# Mutating an antibody against ribonuclease P protein component 1

The target is ribonuclease P protein component 1 from a Candidatus Woesearchaeota archaeon, possibly a single domain of it. Ribonuclease P trims the 5′ ends of precursor tRNAs.

Target sequence: MEKNVDILRGEFIGKQVKALNKGTEGKIIDESKNSFLIRTKNNMKKRLLKQNALFELKLKSGNALIDGNSILMKPEDRIKIRKPAQRVPKI

The binder is an antibody Fv, starting from: VH: QVQLQQSGAELARPGASVKLSCKASGYTLTDRFTQWLKQRPGQGLEWIGAIYSSTDYIKFTQKFKDKATLTADKSSTTAYMQLSSLASEDSAVYYCARDGDGDVNFAYWGQGTTLTVSS VL: QAVVTQESALTTSPGETVTLTCRSSTGAVGESHGANWVQEKPDHLFTGLIGGTSNRAPGVPARFSGSLIGDKAALIITGAQTEDEAIYFCALWYNLQFVFGGGTKLTVL

Structure prediction before any mutation:
């Protein structure tokens, strides 16, 4: 299982994400300071703002919950984060 | 048609606990927040917290994090809220609400459960 | 703590357009706050009207719309009807929580 800090330092492009407060989901195809660009299952591109979003990121090791406010930064800066992401409890 | 059916009225003594339920029916709801609200007479709505049914993600306001416990049973589409250490200020009507499609977060409402805490 | 503020009461007449507002103590209300509007009619009958600032719930009459106006979220009732007399709550999403306003009592005379 990946450590929480390793999740925040990892590459998000190519991973499945869902914005739980909006119900929007798709595969991340790009990331900026303020947003993800995702491709939905209907092959539509949508921009998900990070601010005030609760993201569920699907990983091999299990899903992770990410507070979008904690990642309001460029991807290059995100790899320097020291605080861990909040993890989804195992059921 | 979607319906949220809440459990019946509760009468409790100070210090006791109660467990309230909220069952969804009428169509398939997947990956939905079940949200809980409190309304005291003559007052507005207070958001207590929510549980996201597929992940058991739980969030409370600070006021309720030591008062309420949220659980869900995915097989029955039923969410539960347990209130502990009951006091007179816990007397209220408690509602559950669930999100609909997209970002309409309070699309469906239960009928409310009245809790009365009296000595 | 974020505080969400609404008008306590508004009065309108049938056929008029009325605007209810929803202000945040933390600054301007934006799309990321996902404003929701909820109607409470007598006997605790709650109905979700709007979410995500402007998205109407299925079955909600078209006279109800939502938007951002200035630094506030707004519920606009175009051509108010007598059955629109109710209490209207807004809720804003902050730091993974919803915060409700105190509600606006709309009277339609």
């Amino acid at each position: 299982m990946e450590k929480n800090v390793d999740i925040l330092r990892g590459e998000f492009i190519g991973k499945q994400v869902k914005a739980l407060n909006k119900g929007t989901e798709g595969k991340i195809i790009d990331e900026s300071k303020n947003s993800f660009l995702i491709r939905t299952k209907n092959n539509m591109k949508k921009r998900l703002l990070k601010q005030n979003a609760l993201f569920e990121l699907k990983l091999k090791s299990g899903n992770a919950l990410i507070d979008g406010n904690s990642i309001l930064m460029k991807p290059e800066d995100r790899i320097k984060i020291r605080k861990p992401a909040q993890r989804v409890p195992k059921i | 048609q979607v319906q949220l059916q809440q459990s019946g009225a509760e009468l409790a003594r100070p210090g006791a606990s109660v467990k309230l339920s909220c069952k969804a029916s009428g169509y398939t709801l997947t990956d939905r927040f079940t949200q809980w609200l409190k309304q005291r007479p003559g007052q507005g709505l207070e958001w207590i917290g929510a549980i996201y049914s597929s992940t058991d993600y739980i969030k409370f306001t600070q006021k309720f994090k030591d008062k309420a416990t949220l659980t869900a049973d995915k097989s029955s589409t039923t969410a539960y809220m347990q209130l502990s250490s009951l006091a007179s200020e816990d007397s209220a009507v408690y509602y559950c609400a669930r999100d609909g499609d997209g970002d309409v977060n309070f699309a469906y409402w239960g009928q409310g459960t009245t809790l009365t805490v009296s000595s | 703590q974020a505080v969400v503020t609404q008008e306590s009461a508004l009065t309108t007449s049938p056929g008029e357009t009325v605007t209810l507002t929803c202000r945040s103590s933390t600054g301007a209300v934006g799309e990321s706050h996902g404003a929701n509007w909820v109607q409470e009619k007598p006997d605790h009958l709650f109905t979700g009207l709007i979410g995500g600032t402007s998205n109407r719930a299925p079955g909600v009459p078209a006279r109800f719309s939502g938007s951002l106006i200035g630094d506030k979220a707004a519920l606009i009732i175009t051509g108010a009807q007598t059955e629109d007399e109710a209490i209207y709550f807004c809720a804003l999403w902050y730091n993974l929580q919803f915060v409700f306003g105190g509600g606006t009592k709309l009277t339609v005379l």

The site spans several strands and the loops at L20–K22 and Q51–A53. Binder residues are marked HC (heavy chain) or LC (light chain) and numbered sequentially along each chain; unmarked residues are the target's.

Every structure and outcome here is a computed prediction, untested by experiment. Each variant is compared with the working design, the best so far. Initially that is the starting antibody, which the model cannot place reliably on the target.

## HC Y52→L/HC T55→V

Q: What happens when CDR-H2 trades two hydroxyl-bearing residues for aliphatic ones?

A: Predicted binding is reduced. Both positions lose their side-chain hydrogen-bonding ability, but neither design docks convincingly, so no particular contact can be blamed.

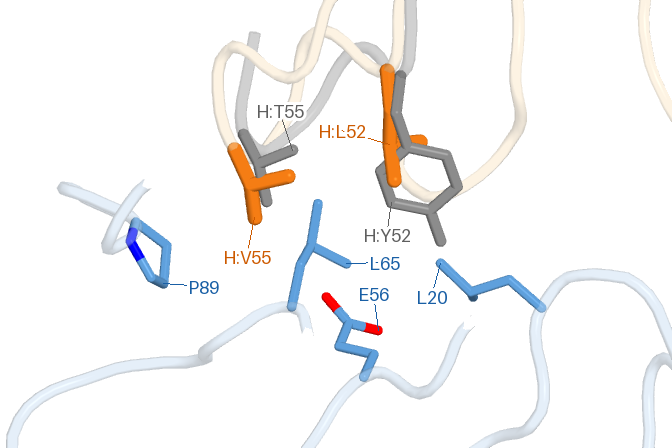
HC Y52→L/HC T55→V near target L20, E56 and L65, with the old binder overlaid on the new pose, old side chains gray, new ones orange and target residues blue. Only one of the repeated predictions is pictured each time, with dashes for its possible hydrogen bonds; the text goes by what most predictions agree on, which may be fewer bonds.

## HC F33→L/HC D56→M/LC S32→H

Q: How does the antibody fare with a ring removed from CDR-H1, a charge removed from CDR-H2 and a ring added to CDR-L1?

A: The trio reduces predicted binding. Its placement remains uncertain, leaving the cause open.

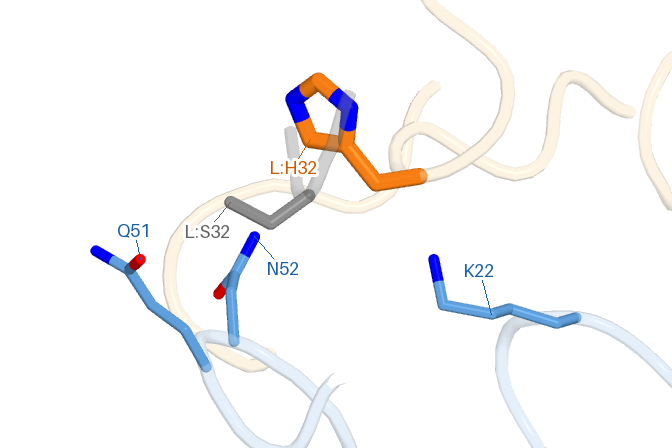
LC S32→H with target K22, Q51 and N52.

## HC Y57→G/HC D103→P/LC L96→E

Q: What comes of glycine in CDR-H2, proline in CDR-H3 and an acid in CDR-L3?

A: Predicted binding is reduced. Glycine loosens a backbone, proline stiffens one, and glutamate puts charge where a hydrophobe was. Without a dependable pose, these effects cannot be separated.

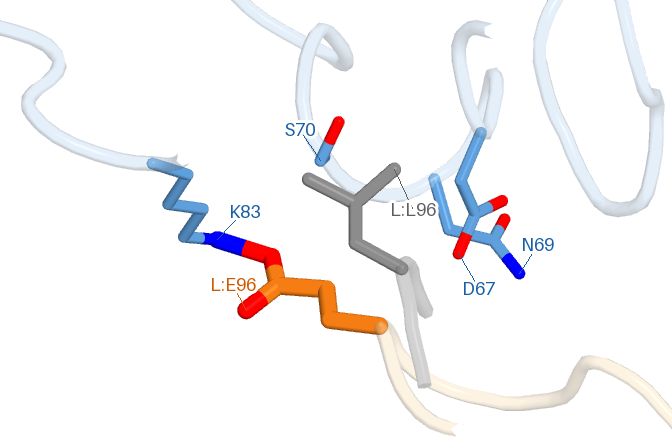
LC L96→E near target D67, N69 and K83, with the old binder overlaid on the new pose.

## HC Y57→D/LC S32→Q/LC N95→S

Q: What if aspartate replaces the CDR-H2 tyrosine while two polar light-chain residues change size?

A: The result is reduced predicted binding. A broad aromatic surface gives way to a short charged group, but there are no trustworthy contacts to interpret.

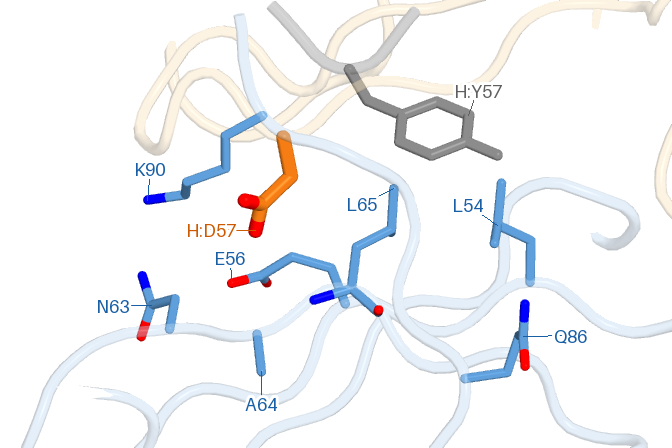
HC Y57→D with target L54, E56 and L65.

## HC Y52→L/HC D103→P/LC N95→R

Q: How do the CDR-H2 leucine and CDR-H3 proline behave alongside an arginine in CDR-L3?

A: Predicted binding is again reduced. The mutations shift the net charge in the positive direction, yet the antibody still finds no settled position.

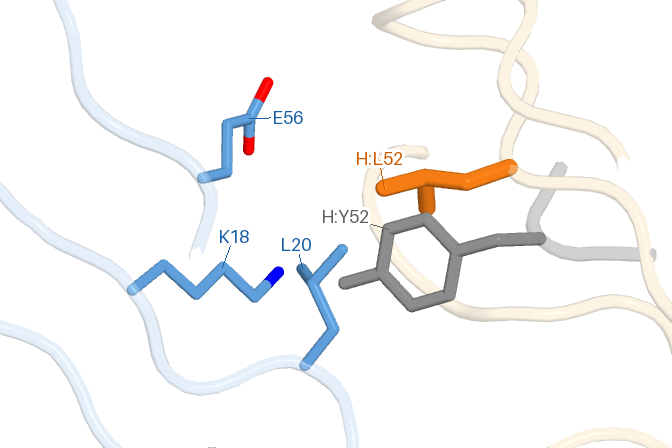
HC Y52→L with target K18, L20 and E56.

## HC Y57→V/HC G102→A/HC D103→N

Q: What follows from valine in CDR-H2 and two modest changes in CDR-H3?

A: They reduce predicted binding. Alanine restricts a flexible glycine position and asparagine removes a charge, though the docking is too uncertain to implicate either, or the valine.

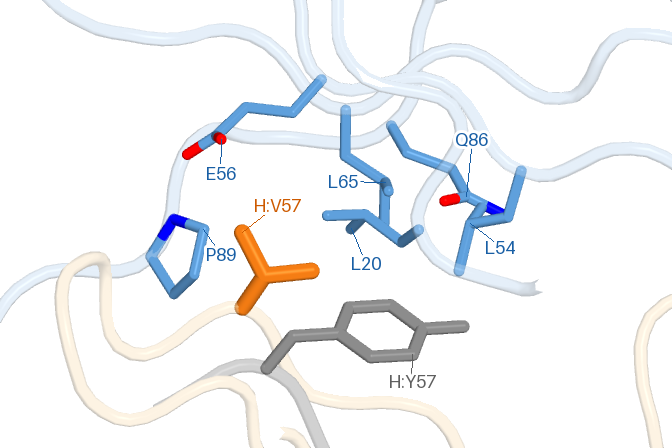
HC Y57→V with target L20, L54 and L65.

## HC Y57→R/LC E31→D

Q: What do a positive charge in CDR-H2 and a shorter acid in CDR-L1 do?

A: Predicted binding is reduced with this pair. No reliable interface emerges to explain why.

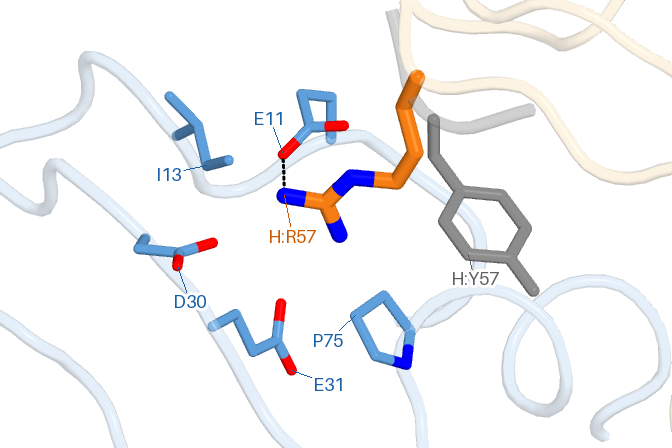
HC Y57→R near target E11, D30 and E31, with the old binder overlaid on the new pose.

## HC Y52→R/LC E31→Y/LC L96→H

Q: What if CDR-H2 exchanges a ring for arginine while CDR-L1 and CDR-L3 each gain a ring?

A: This combination reduces predicted binding, and its pose is unresolved. The starting antibody remains the working design.

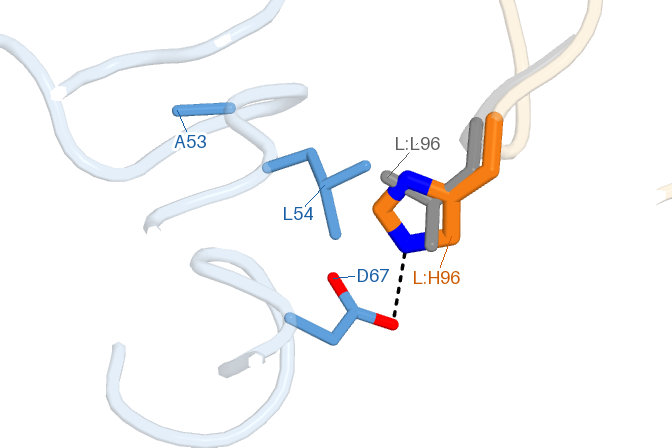
LC L96→H with target A53, L54 and D67.

## HC T55→Q/HC D103→S/LC G34→D

Q: What is the effect of a longer polar residue in CDR-H2, with an acid removed from CDR-H3 and another added to CDR-L1?

A: Predicted binding is improved, and the antibody now takes a defined position. HC Q55 hydrogen-bonds to E56 and rests against both E56 and L65. HC S103 pairs backbone to backbone with K22. LC D34 forms a salt bridge with that lysine and a hydrogen bond to N21.

Glutamine plausibly supplies reach, and the new aspartate a well-placed countercharge, though no single mutation can claim the gain. All three enter the working design.

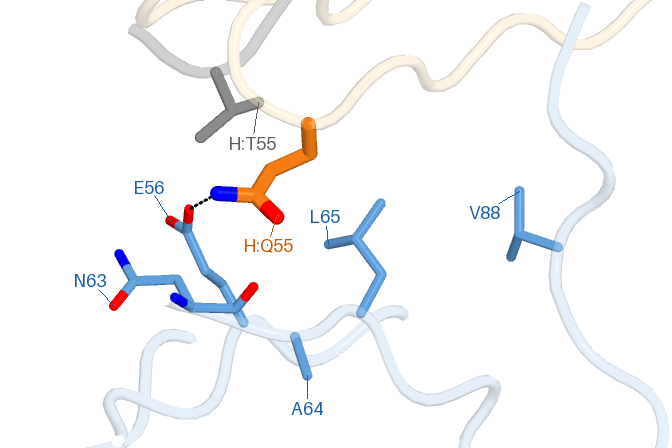
HC T55→Q with target E56, N63 and L65.

## HC Y57→K/HC S103→M/LC S32→Y

Q: How do lysine in CDR-H2 and bulkier residues in CDR-H3 and CDR-L1 affect this interface?

A: Predicted binding is sharply reduced, and the defined pose disappears. HC Y57 had lain against L54 and L65, a greasy surface that probably suits lysine poorly. HC S103 had bonded to the K22 backbone, and LC S32 had grazed Q51 and N52. Larger residues might crowd either spot. The working design stands.

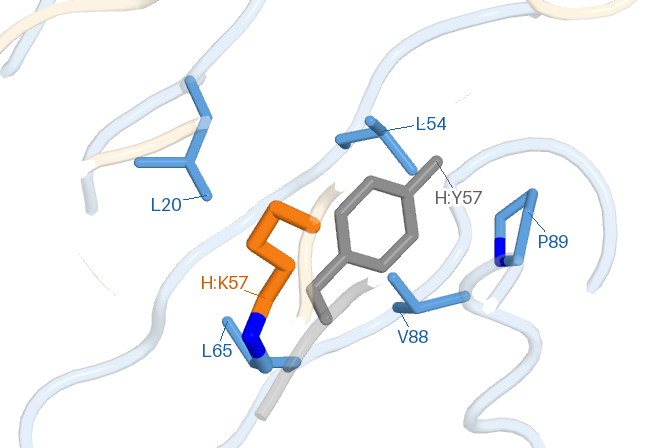
HC Y57→K with target L20, L54 and L65.

## HC V104→P/LC S32→A

Q: What happens with a proline in CDR-H3 and an alanine in CDR-L1?

A: Predicted binding is greatly improved. LC A32 settles against Q51, where serine had only brushed Q51 and N52. HC P104, like the valine before it, has no consistent target contact, so any contribution may come from shaping the loop. Elsewhere, HC D101 gains a salt bridge with K18, while HC Y52 loses its hydrogen bond to E56.

A small side chain may fit best at LC 32, since variants with histidine, glutamine or tyrosine there all fell behind, though each carried other changes. Both mutations are kept.

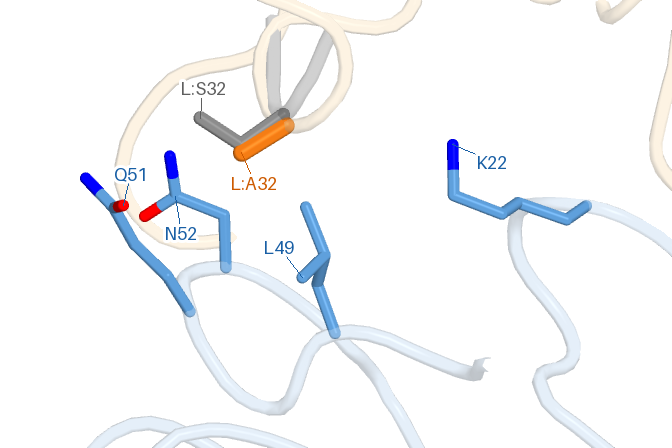
LC S32→A with target L49, Q51 and N52.

## HC Y57→F/HC I58→T/LC L96→Q

Q: What if CDR-H2 loses one hydroxyl and gains another while a CDR-L3 leucine turns polar?

A: Predicted binding is heavily reduced. HC F57 keeps the tyrosine's contacts with L54 and L65, and HC T58 just reaches K90, where isoleucine had no regular partner. LC Q96 only skims L54 and D67, against which leucine had fitted closely.

LC N95 gains contact with N52, but HC F33 leaves L54, the HC D101 salt bridge to K18 breaks, and LC E31 loses its backbone hydrogen bond to K22. Weaker hydrophobic cover of L54 is one plausible cause. The variant is dropped.

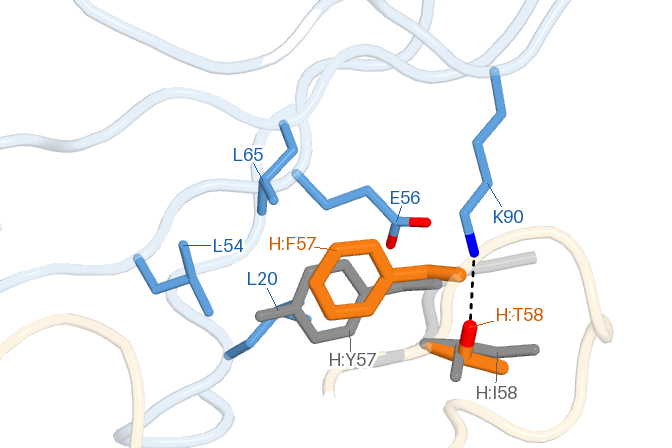
HC Y57→F/HC I58→T near target L54, L65 and K90, with the old binder overlaid on the new pose.

## LC E31→D/LC N95→Y/LC L96→E

Q: How does a shorter CDR-L1 acid combine with tyrosine and glutamate in CDR-L3?

A: Predicted binding is severely reduced, and no credible pose survives. In the working design, which stays, LC E31 makes a backbone hydrogen bond to K22, LC N95 bonds to N52 and N69, and LC L96 sits against L54 and D67. Glutamate at LC 96 would bring a negative charge beside D67 and remove a hydrophobic partner for L54. That is a reasonable suspect, although the other mutations may matter too.

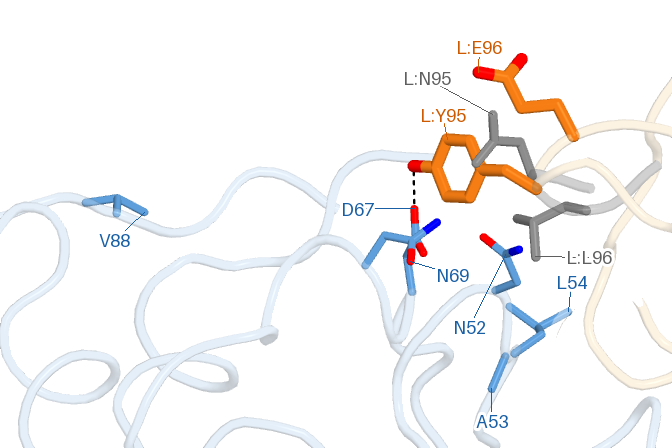
LC N95→Y/LC L96→E with target N52, L54, D67 and N69.

## HC F33→L/HC D99→I/LC Y94→D

Q: What comes of aliphatic residues in CDR-H1 and CDR-H3, plus an aspartate in CDR-L3?

A: Predicted binding is improved. HC I99 leans on K22, where aspartate had no lasting contact, probably using the lysine's hydrocarbon stem. LC D94 hydrogen-bonds to N52, which tyrosine had hardly reached. HC L33 only grazes L20, whereas phenylalanine covered L20 and L54. It also appeared in an earlier losing variant, so it may just be a passenger.

Elsewhere, HC Y52 regains its bond to E56, and HC D31 makes a backbone hydrogen bond to K18, although HC R32 now brings a like charge near that lysine. Bonds from HC D101 to K18, HC N105 to N21 and LC E31 to K22 are lost. All three mutations join the working design.

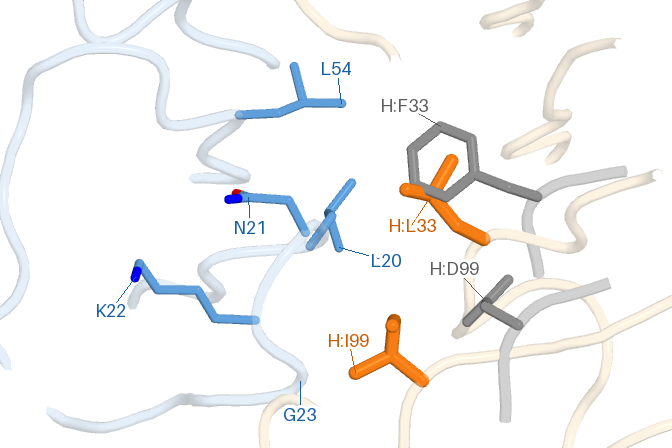
HC F33→L/HC D99→I with target L20, K22 and L54.

## LC H33→N/LC T53→I

Q: What do asparagine in CDR-L1 and isoleucine in CDR-L2 change?

A: Predicted binding is essentially unchanged. Neither original residue engages the target consistently; LC N33 merely brushes N52, and LC I53 stays clear. New contacts from HC Y52 to K18 and LC E31 to L49 bring no evident advantage, and the pair is not kept.

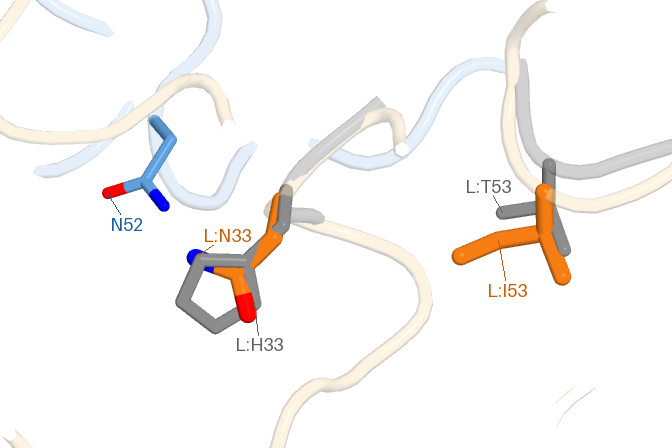
LC H33→N/LC T53→I with target N52.

## LC V29→I/LC T53→I/LC F98→W

Q: How does a larger hydrophobe in each light-chain CDR play out?

A: Predicted binding stays about the same. These positions had no steady partners, and only LC W98 now reaches the target, lightly, at N21. Salt bridges appear from HC D31 to K18, HC R32 to E25 and LC E31 to R47, while LC A32 and LC D94 lose their hydrogen bonds to N52. Gains and losses may cancel. The working design holds.

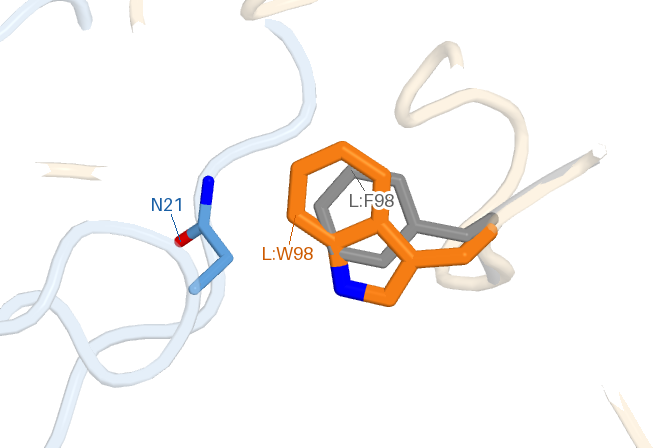
LC F98→W with target N21.

## HC F106→L/LC S54→T/LC N95→K

Q: What about leucine in CDR-H3, threonine in CDR-L2 and lysine in CDR-L3?

A: They leave predicted binding roughly unchanged. HC 106 and LC 54 lack regular target contacts before and after. LC K95 makes a backbone hydrogen bond to N52, where asparagine had by now lost its hold. LC W93 adds a backbone bond to N52, LC E31 meets L49 and LC L96 meets L54, but LC A32 loses its close fit against N52. These mutations are not carried forward.

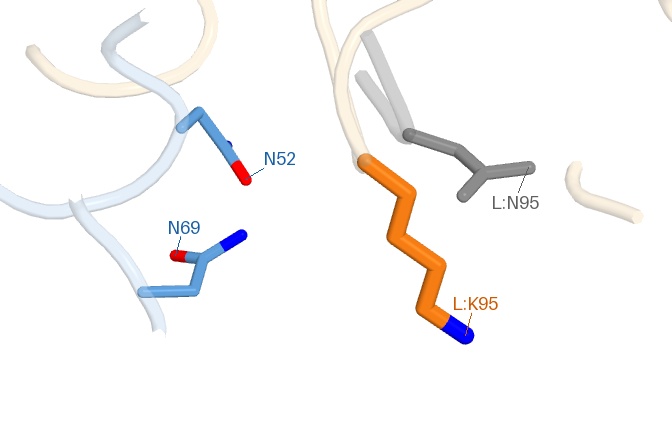
LC N95→K with target N52 and N69.

## The final design

The best design overall carries HC F33→L/T55→Q/D99→I/D103→S/V104→P and LC S32→A/G34→D/Y94→D. Its predicted binding is greatly improved over the start, and its interface is modelled with confidence.

Final sequence: VH: QVQLQQSGAELARPGASVKLSCKASGYTLTDRLTQWLKQRPGQGLEWIGAIYSSQDYIKFTQKFKDKATLTADKSSTTAYMQLSSLASEDSAVYYCARIGDGSPNFAYWGQGTTLTVSS VL: QAVVTQESALTTSPGETVTLTCRSSTGAVGEAHDANWVQEKPDHLFTGLIGGTSNRAPGVPARFSGSLIGDKAALIITGAQTEDEAIYFCALWDNLQFVFGGGTKLTVL

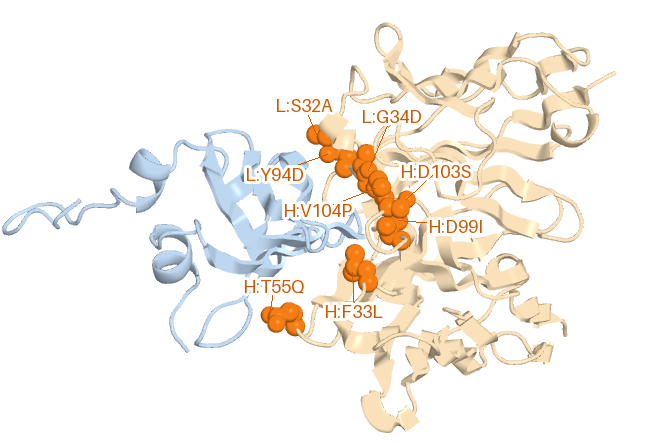
The final complex, with the target pale blue, the binder pale orange and side chains that differ from the start as orange spheres.

## What this target wants

Since mutations always came in groups, the preferences at individual positions are inferences.

Over L20, L54 and L65, the predictions favor aromatic cover from HC Y52 and HC Y57, with hydrogen bonds to neighbouring E56 from HC Y52 and the long polar HC Q55.

At K22, they favor an acid at LC 34 for the charge, with nonpolar HC I99 and HC P104 alongside. HC G102 adds backbone hydrogen bonds to G23 and K46, and HC D31 one to K18.

At Q51 and N52, they favor a small residue such as LC A32, a hydrogen-bond acceptor such as LC D94, and the broad ring of LC W93, which lies against N21 and N52 and bonds to the N52 backbone.

The predictions argue against bulk at LC 32, polar or acidic replacements for LC L96, and giving up either CDR-H2 tyrosine. Mutations at positions with little target contact generally make no clear difference, although the pair containing HC V104→P shows that such positions should not be dismissed.